# Reading a nanobody interface with Hsp15, swap by swap

Target, ribosome-associated heat shock protein Hsp15 from Sphingomonadales: MKAKTASRAAKTPEPGSEVIRIDKLLWFLRFVRNRTMAKRLSVKGHVRLNGRRVERAHTSVRAGDILTIPQGREVHVVRISKLPDRRGPPAAANSCFERLEPGRLN

Starting nanobody: QVQLVESGGGLVQPGGSLRLSCAASGFTSNEIFMTWVRQAPGKGPEWIATIYKDGYTLYADSTKGRFTISRDNAKNTLYLQMTSLKPEDTALYYCARLDYDEETREPSQYRGPGTQVTVSS

Computed backbone of the complex, before any changes:
């Protein structure tokens, strides 16, 4: 008998070693409503990763990274606390980051 | 040790101009951005403008076209040039700074005590 611990591919990598493409991240975390918009946002040069311009959709993001995301009339500053593996409901997406609000900096 | 100190506030008539300064000192972490925020009595903080080290700027709609954020990296000083001031611009204006340590991947947030701007006839 062969014991397997999970029926789906479980990822338990070392903290800080796993990356995700920024275009997937933006879509999975619901900052954009579709993958096409995620790619467009990722190449416009308005999103920043740790203060540096993002110009490629495949830019790697890790847990702990800070994103600056301009959307319409607002600018969202978020710290990624864990990497999502899929686009889930809003509560799951919100558990993956914390907001660092420019208007409410301590 | 780290410090942000605003100056340049005061009483000004509607239609007037002011330039605010924010002197930064003692910082050793990598800066992500600096920003201006204001808070009027009885209201929550309102974001005004953000500037990155490379000079890229973002503005809130409420002040776009009237306020200009800038910086002098040699003096470690942030500025907010305000023109066409209105009574609704009356608030405590403060600068804030977000730093990020790439080794620890820890953010640090800082703000100054603020400088009062009062626009009244």
């Amino acid at each position: 008998m062969k014991a397997k611990t999970a029926s789906r591919a479980a990822k338990t990598p070392e903290p800080g070693s796993e990356v995700i493409r920024i275009d997937k991240l933006l879509w999975f975390l619901r900052f954009v409503r579709n993958r096409t918009m995620a790619k467009r946002l990722s190449v416009k040069g308005h999103v920043r990763l740790n203060g540096r311009r993002v110009e490629r959709a495949h830019t790697s993001v890790r847990a702990g990274d800070i994103l600056t995301i301009p959307q319409g009339r607002e600018v969202h500053v978020v710290r990624i606390s864990k990497l999502p593996d899929r686009r889930g409901p809003p509560a799951a997406a919100n558990s993956c980051f914390e907001r660092l609000e420019p208007g409410r900096l301590n | 040790q780290v410090q942000l100190v605003e100056s340049g506030g005061g009483l000004v008539q509607p239609g007037g101009s002011l330039r605010l300064s924010c002197a930064a000192s003692g910082f050793t972490s990598n800066e992500i951005f600096m920003t201006w925020v204001r808070q009027a009595p009885g209201k929550g903080p309102e974001w005004i403008a953000t500037i990155y080290k490379d000079g890229y700027t973002l503005y809130a709609d409420s002040t776009k076209g009237r306020f200009t954020i800038s910086r002098d990296n040699a003096k470690n000083t942030l500025y907010l040039q305000m023109t066409s001031l209105k009574p609704e611009d009356t608030a405590l204006y403060y600068c804030a700074r977000l730093d990020y340590d790439e080794e620890t991947r820890e953010p640090s947030q800082y703000r100054g005590p603020g400088t009062q701007v009062t626009v009244s006839s």

The target site has strands bearing I66, T68, V75, V77 and R79, bordered by loops that include R48, N50, R52 and L100 through G103. Both chains are numbered sequentially, with no antibody scheme.

Every structure and binding verdict here is computed, not measured. Each mutant is built on and compared with the template, the best design so far.

## L98T

Binder L98 in CDR3 rests against target I66. Does L98T reduce the binder's affinity?

Prediction: Yes, affinity seems to fall sharply, so the template stays. No reliable pose emerges. Shorter, more polar threonine probably covers this hydrophobic spot poorly.

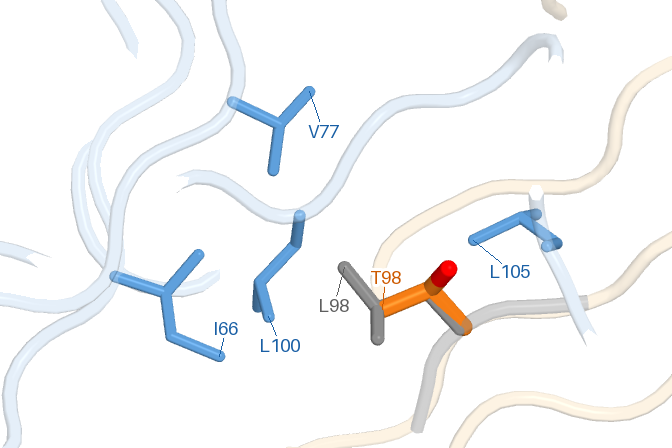
L98T overlaid on the template's pose, with the old side chain gray, the new one orange, and target I66, V77, L100 and L105 blue. In every panel, a dashed line is a polar contact in that particular model; the text follows the consensus of the predictions, so the two can differ.

## Y52F

Binder Y52 in CDR2 lies against target R48 and T68. Should Y52F be considered a gain-of-binding variant?

Prediction: Yes, it gains greatly and becomes the template. F52 keeps those contacts and adds target G51, while binder F33 reaches target P102. The old hydroxyl had no evident target partner and may have been costly to bury.

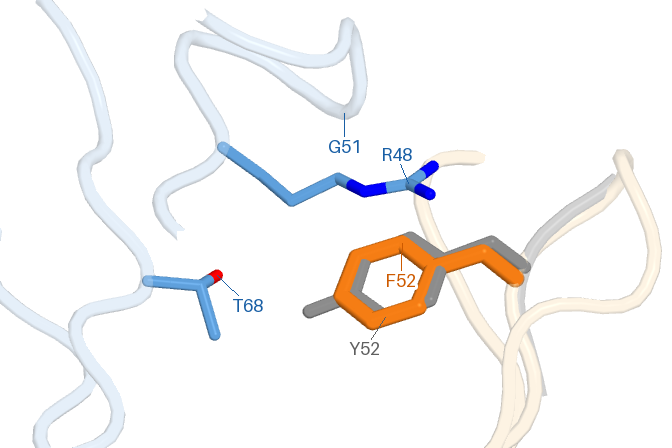
Y52F beside target R48, G51 and T68.

## I32Q, E102T and P107T

Binder I32 in CDR1 touches target N50, G51 and I66. In CDR3, E102 forms a salt bridge with target R52, and P107 meets target I66 and R79. Do I32Q, E102T and P107T render the binder less effective?

Prediction: Yes, far less effective, and the swaps are dropped. The binder cannot be placed confidently. Lost hydrophobic surface, charge pairing or loop rigidity could each contribute.

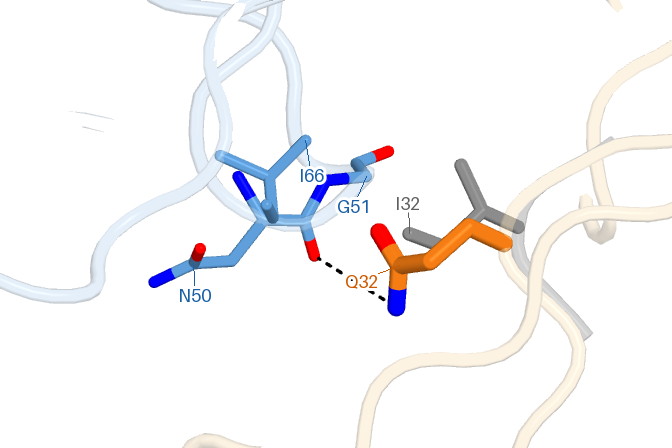
I32Q with target N50, G51 and I66.

## I32L, Y56L and E102R

Binder I32 and E102 have the contacts just described, while Y56 in CDR2 hydrogen-bonds to target H46 and leans on target R48. Do I32L, Y56L and E102R reduce affinity?

Prediction: Yes, affinity seems to decrease, and the template stands. The contacts with target G51 and H46 vanish, and binder R102 sits against the likewise positive target R52. Repulsion is a plausible cause, though it is not tested alone.

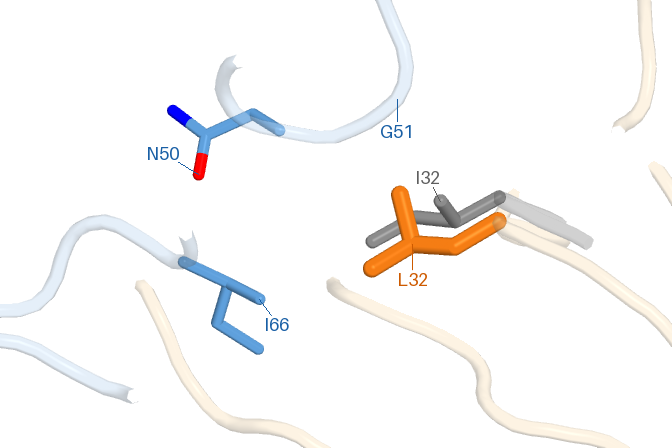
I32L near target N50, G51 and I66.

## F52Y, Y100F and Y110I

Binder F52 touches target R48, G51 and T68. In CDR3, Y100 contacts target N50, G64 and I66, hydrogen-bonding to the target's D65 and G64 backbone. Binder Y110 grazes target L105. Should F52Y with Y100F and Y110I count as a gain-of-binding variant?

Prediction: No, it loses much binding and is set aside. Binder F100 lacks the hydrogen bonds, and I110 finds no lasting contact. Undoing the favorable Y52F probably explains at least part of the loss.

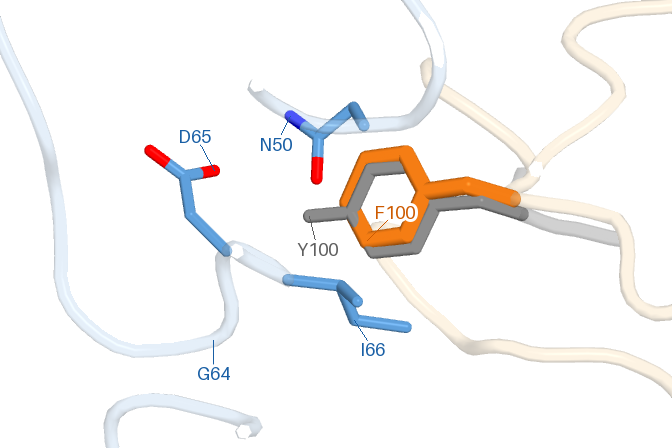
Y100F among target N50, G64, D65 and I66.

## L98W

In this template, binder L98 touches target L100. Does L98W render the binder less effective?

Prediction: Yes, far less effective, so leucine stays. W98 still meets target L100, but binder Y94 and Y100 lose hydrogen bonds to the target backbone. The bulky ring may displace its neighbors; together with L98T, this suggests a pocket sized for leucine.

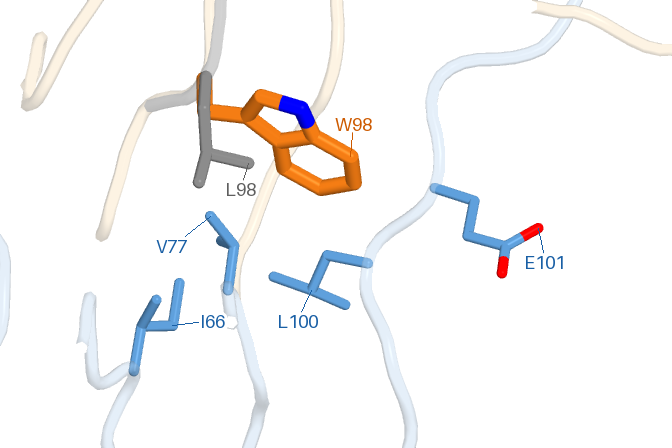
L98W with target I66, V77, L100 and E101.

## L58F, R97A and Y100F

Binder L58 in CDR2 touches target V75, R97 in CDR3 has no stable contact, and Y100 bonds to target G64 and D65. Do L58F, R97A and Y100F reduce affinity?

Prediction: Yes, affinity seems to decrease, and none is kept. Binder F58 adds target P70, A97 brushes target L105, and F100 gives up the hydrogen bonds. Those bonds may matter here, or R97 may support the loop.

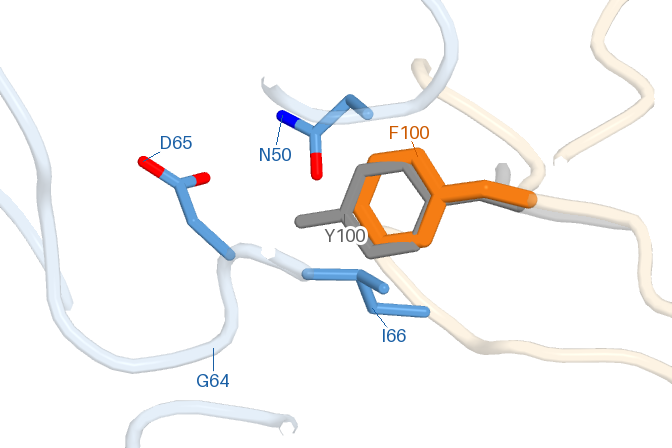
Y100F facing target N50, G64, D65 and I66.

## F33Y, K53L and Y100F

Binder F33 in CDR1 touches target V77 and P102, K53 in CDR2 has no stable contact, and Y100 bonds to target G64 and D65. Should F33Y with K53L and Y100F be considered a gain-of-binding variant?

Prediction: Yes, it gains binding, and all three swaps enter the template. In a shifted pose, binder Y33 hydrogen-bonds to the target's L100 backbone and adds target E101, while binder L53 meets target R48. Binder F100 retains target N50 and I66. The new contacts may outweigh its lost hydrogen bonds, but no single swap can take the credit.

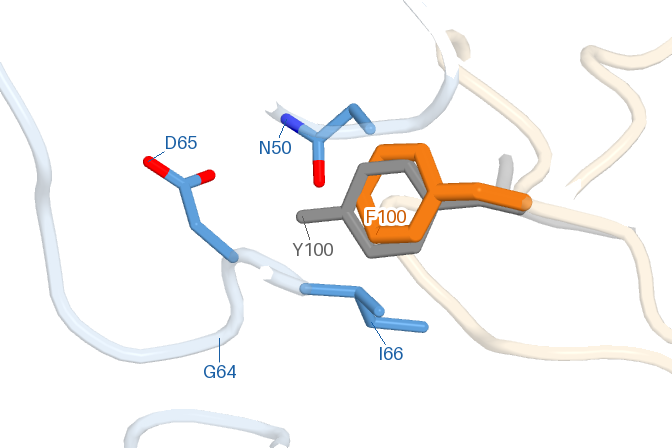
Y100F alongside target N50, G64, D65 and I66.

## D54F, Y56D and L58Y

In CDR2, binder D54 skims target H46 and R48. Binder Y56 now bonds to the target's G72 backbone and, like L58, touches target V75. Do D54F, Y56D and L58Y render the binder less effective?

Prediction: No, about equally effective, so the template stays. The pose moves: F54 meets target R48 and R53, D56 pairs with target R48, and Y58 adds target E74. Losses, including binder L53's contact, may offset these gains.

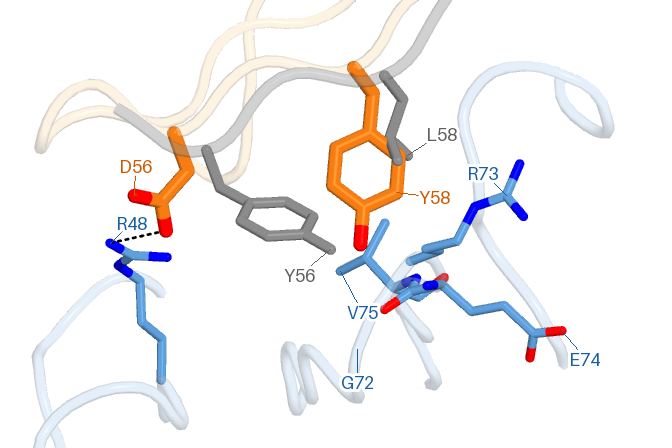
L58Y and Y56D with target R48, G72, R73, E74 and V75.

## Y33W

Binder Y33 touches target V77, E101 and P102 and bonds to the target's L100 backbone. Does Y33W reduce affinity?

Prediction: No, affinity seems steady, and tyrosine remains. W33 keeps the backbone bond and trades target E101 for L105. Both rings carry a hydrogen-bond donor, which may make them interchangeable here.

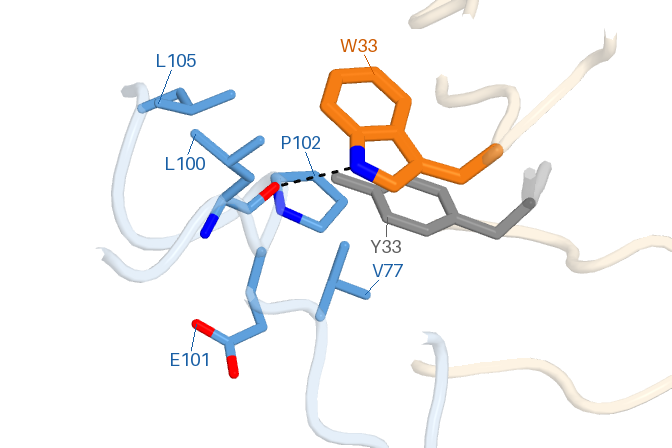
Y33W amid target V77, L100, E101, P102 and L105.

## T50W

Binder T50 in CDR2 sits against target P102. Should T50W be considered a gain-of-binding variant?

Prediction: No, it loses binding heavily and is discarded. W50 meets target V75 in a shifted pose, and binder N30 and Y33 lose their bonds to the target backbone. The ring probably needs more room than this position offers.

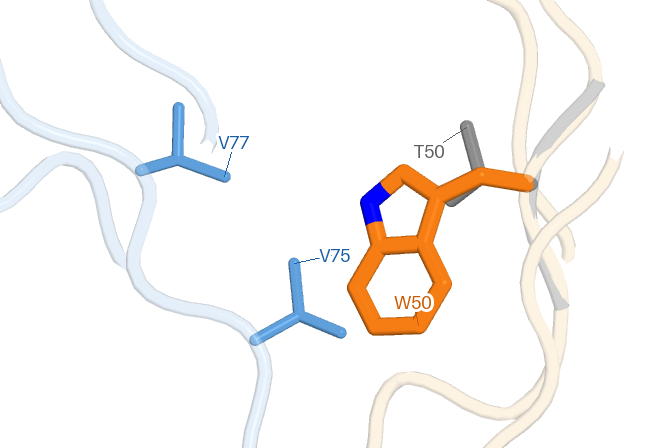
T50W near target V75 and V77, with the old binder overlaid on the new pose.

## R105Q

Binder R105 in CDR3 forms a salt bridge with target D65 and hydrogen-bonds to the target's A63 backbone, but lies against positive target R62. Its own backbone bonds to target R79. Does R105Q render the binder less effective?

Prediction: Yes, far less effective, so arginine stays. No dependable pose is found. Arginine's reach and charge pairing apparently outweigh any repulsion.

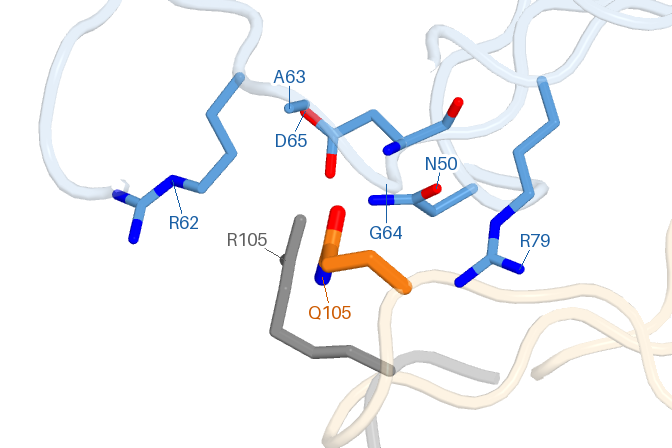
R105Q overlaid on the template's pose, near target R62, A63, D65 and R79.

## I32W

Binder I32 now touches target N50 and I66. Does I32W reduce affinity?

Prediction: Yes, affinity seems to drop steeply, and isoleucine is kept. With no trustworthy pose to inspect, crowding by the large ring is only a likely explanation.

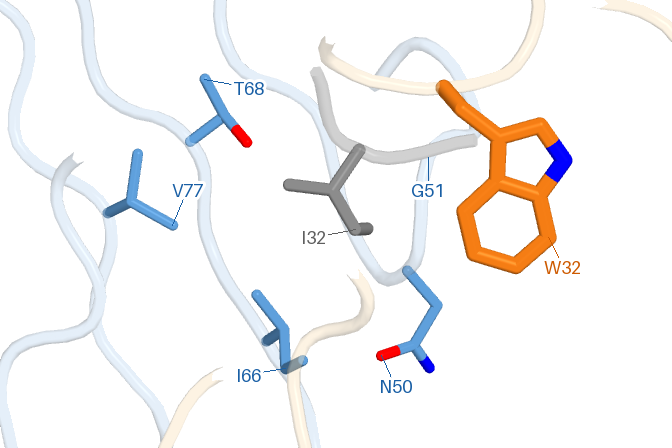
I32W overlaid on the template's pose, near target N50, G51, I66, T68 and V77.

## T35I

Binder T35 in CDR1 only grazes target P102. Should T35I be considered a gain-of-binding variant?

Prediction: No, the effect on binding is neutral, and the template stands. I35 settles against target P102, but the added contact brings no evident benefit.

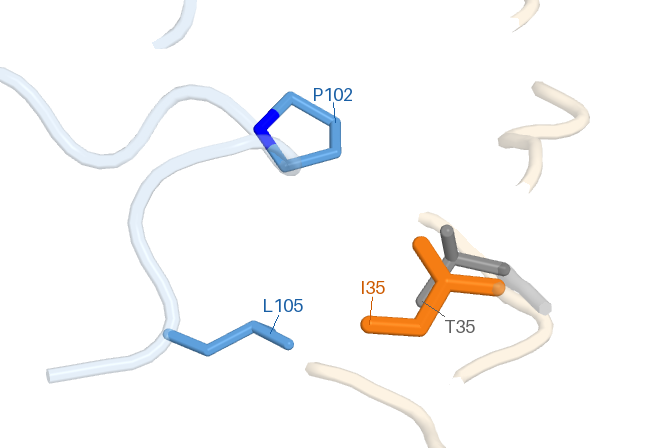
T35I beside target P102 and L105.

## L58I

Binder L58 rests on target V75. Does L58I render the binder less effective?

Prediction: No, about equally effective, and leucine remains. I58 merely brushes target R73, V75 and P102, suggesting that close packing here is dispensable.

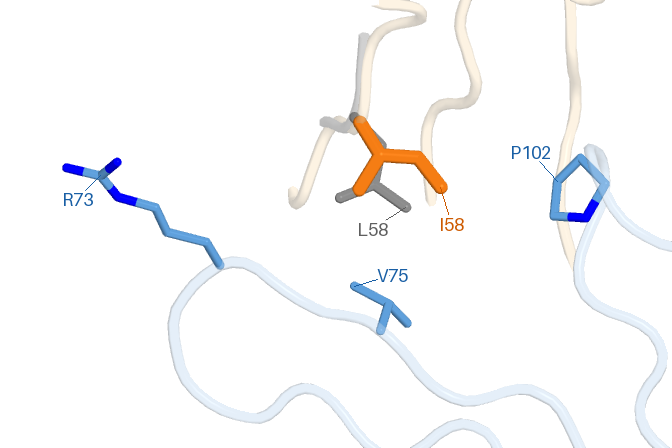
L58I with target R73, V75 and P102.

## L53I, F100Y and E106K

Binder L53 touches target R48, F100 touches target N50 and I66, and E106 in CDR3 forms a salt bridge with target R79. Do L53I, F100Y and E106K reduce affinity?

Prediction: Yes, affinity seems to fall greatly, and the swaps are dropped. Binder I53 retains its contact and Y100 bonds to target D65, but K106 hardly reaches target R79. The charge reversal is the likeliest cause, though it is not isolated.

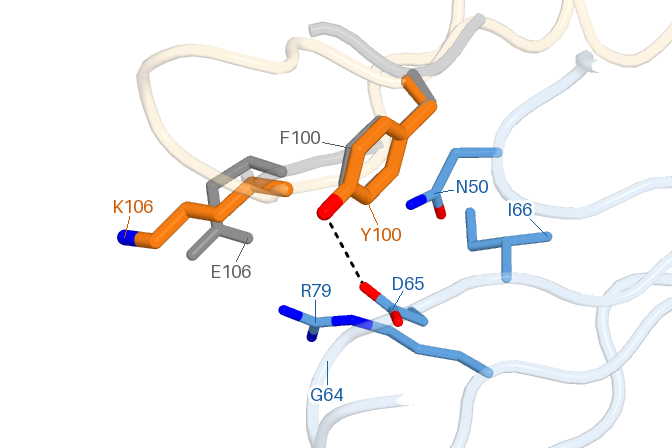
F100Y and E106K with target N50, D65, I66 and R79.

## P107E

Binder P107 lies against target R79. Should P107E be considered a gain-of-binding variant?

Prediction: No, it loses much binding, so proline stays. Although glutamate could pair with arginine, no convincing pose results. Proline may hold CDR3 in the shape its neighbors need.

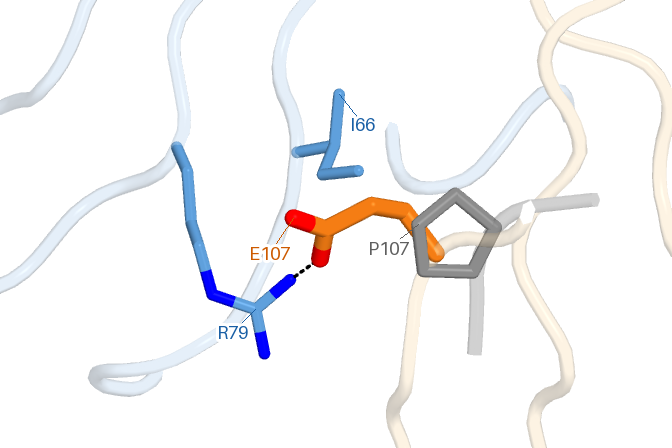
P107E near target I66 and R79.

## T35S, R105K and E106V

Binder T35 skims target P102, R105 engages target R62, A63, D65 and R79, and E106 pairs with target R79. Do T35S, R105K and E106V render the binder less effective?

Prediction: Yes, far less effective, and the template holds. The pose shifts, with little change at binder S35. K105 keeps target D65 and R79 but loses target A63, while V106 leaves its salt bridge for contact with target R8. The thinner polar network is probably responsible.

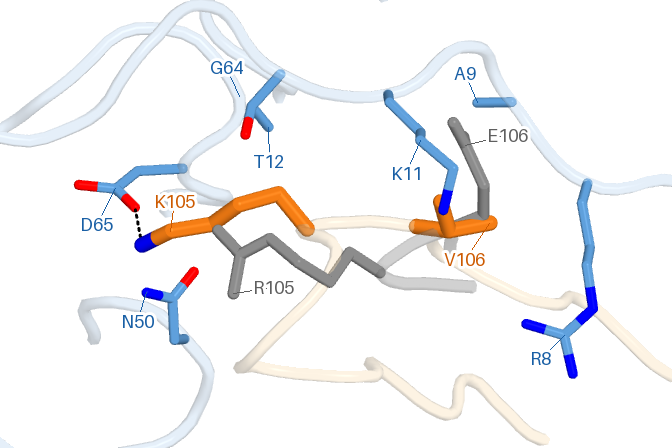
R105K and E106V near target R8, T12, G64 and D65, with the old binder overlaid on the new pose.

## What this target wants

The best design carries F33Y, Y52F, K53L and Y100F and is predicted to bind far better than the start, with a confidently modeled interface.

Final sequence: QVQLVESGGGLVQPGGSLRLSCAASGFTSNEIYMTWVRQAPGKGPEWIATIFLDGYTLYADSTKGRFTISRDNAKNTLYLQMTSLKPEDTALYYCARLDFDEETREPSQYRGPGTQVTVSS

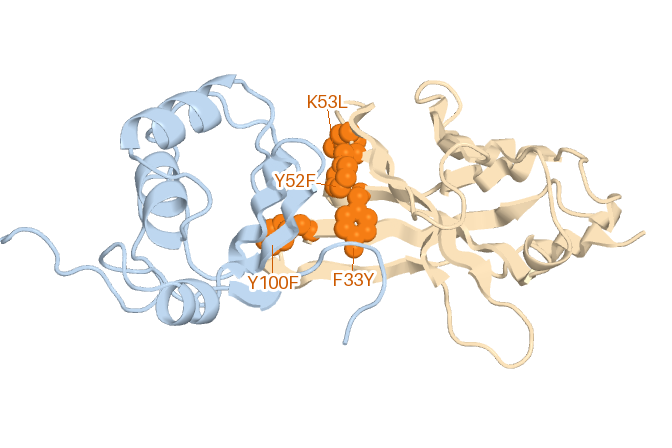
The final complex, with the target pale blue, the binder pale orange and the changed side chains as orange spheres.

The predictions favor well-fitted hydrophobic side chains over the target's strands. The clearest case is phenylalanine rather than tyrosine at binder position 52, which ends up against target T68, V75 and V77. Binder position 33 suits an aromatic that can hydrogen-bond to the target's L100 backbone, while L53 and F100 are supported only in combination with that change.

They also favor keeping binder I32 and L98 as mid-sized aliphatics, T50 small, R105 as arginine and P107 as proline. Less directly, they support acidic E102 and E106 opposite target R52 and R79. Binder positions 35, 54, 56 and 58 appear more forgiving. The predictions argue against tryptophan at 32, 50 or 98, polar replacements at 98 or 107, and probably positive charge at 102 or 106.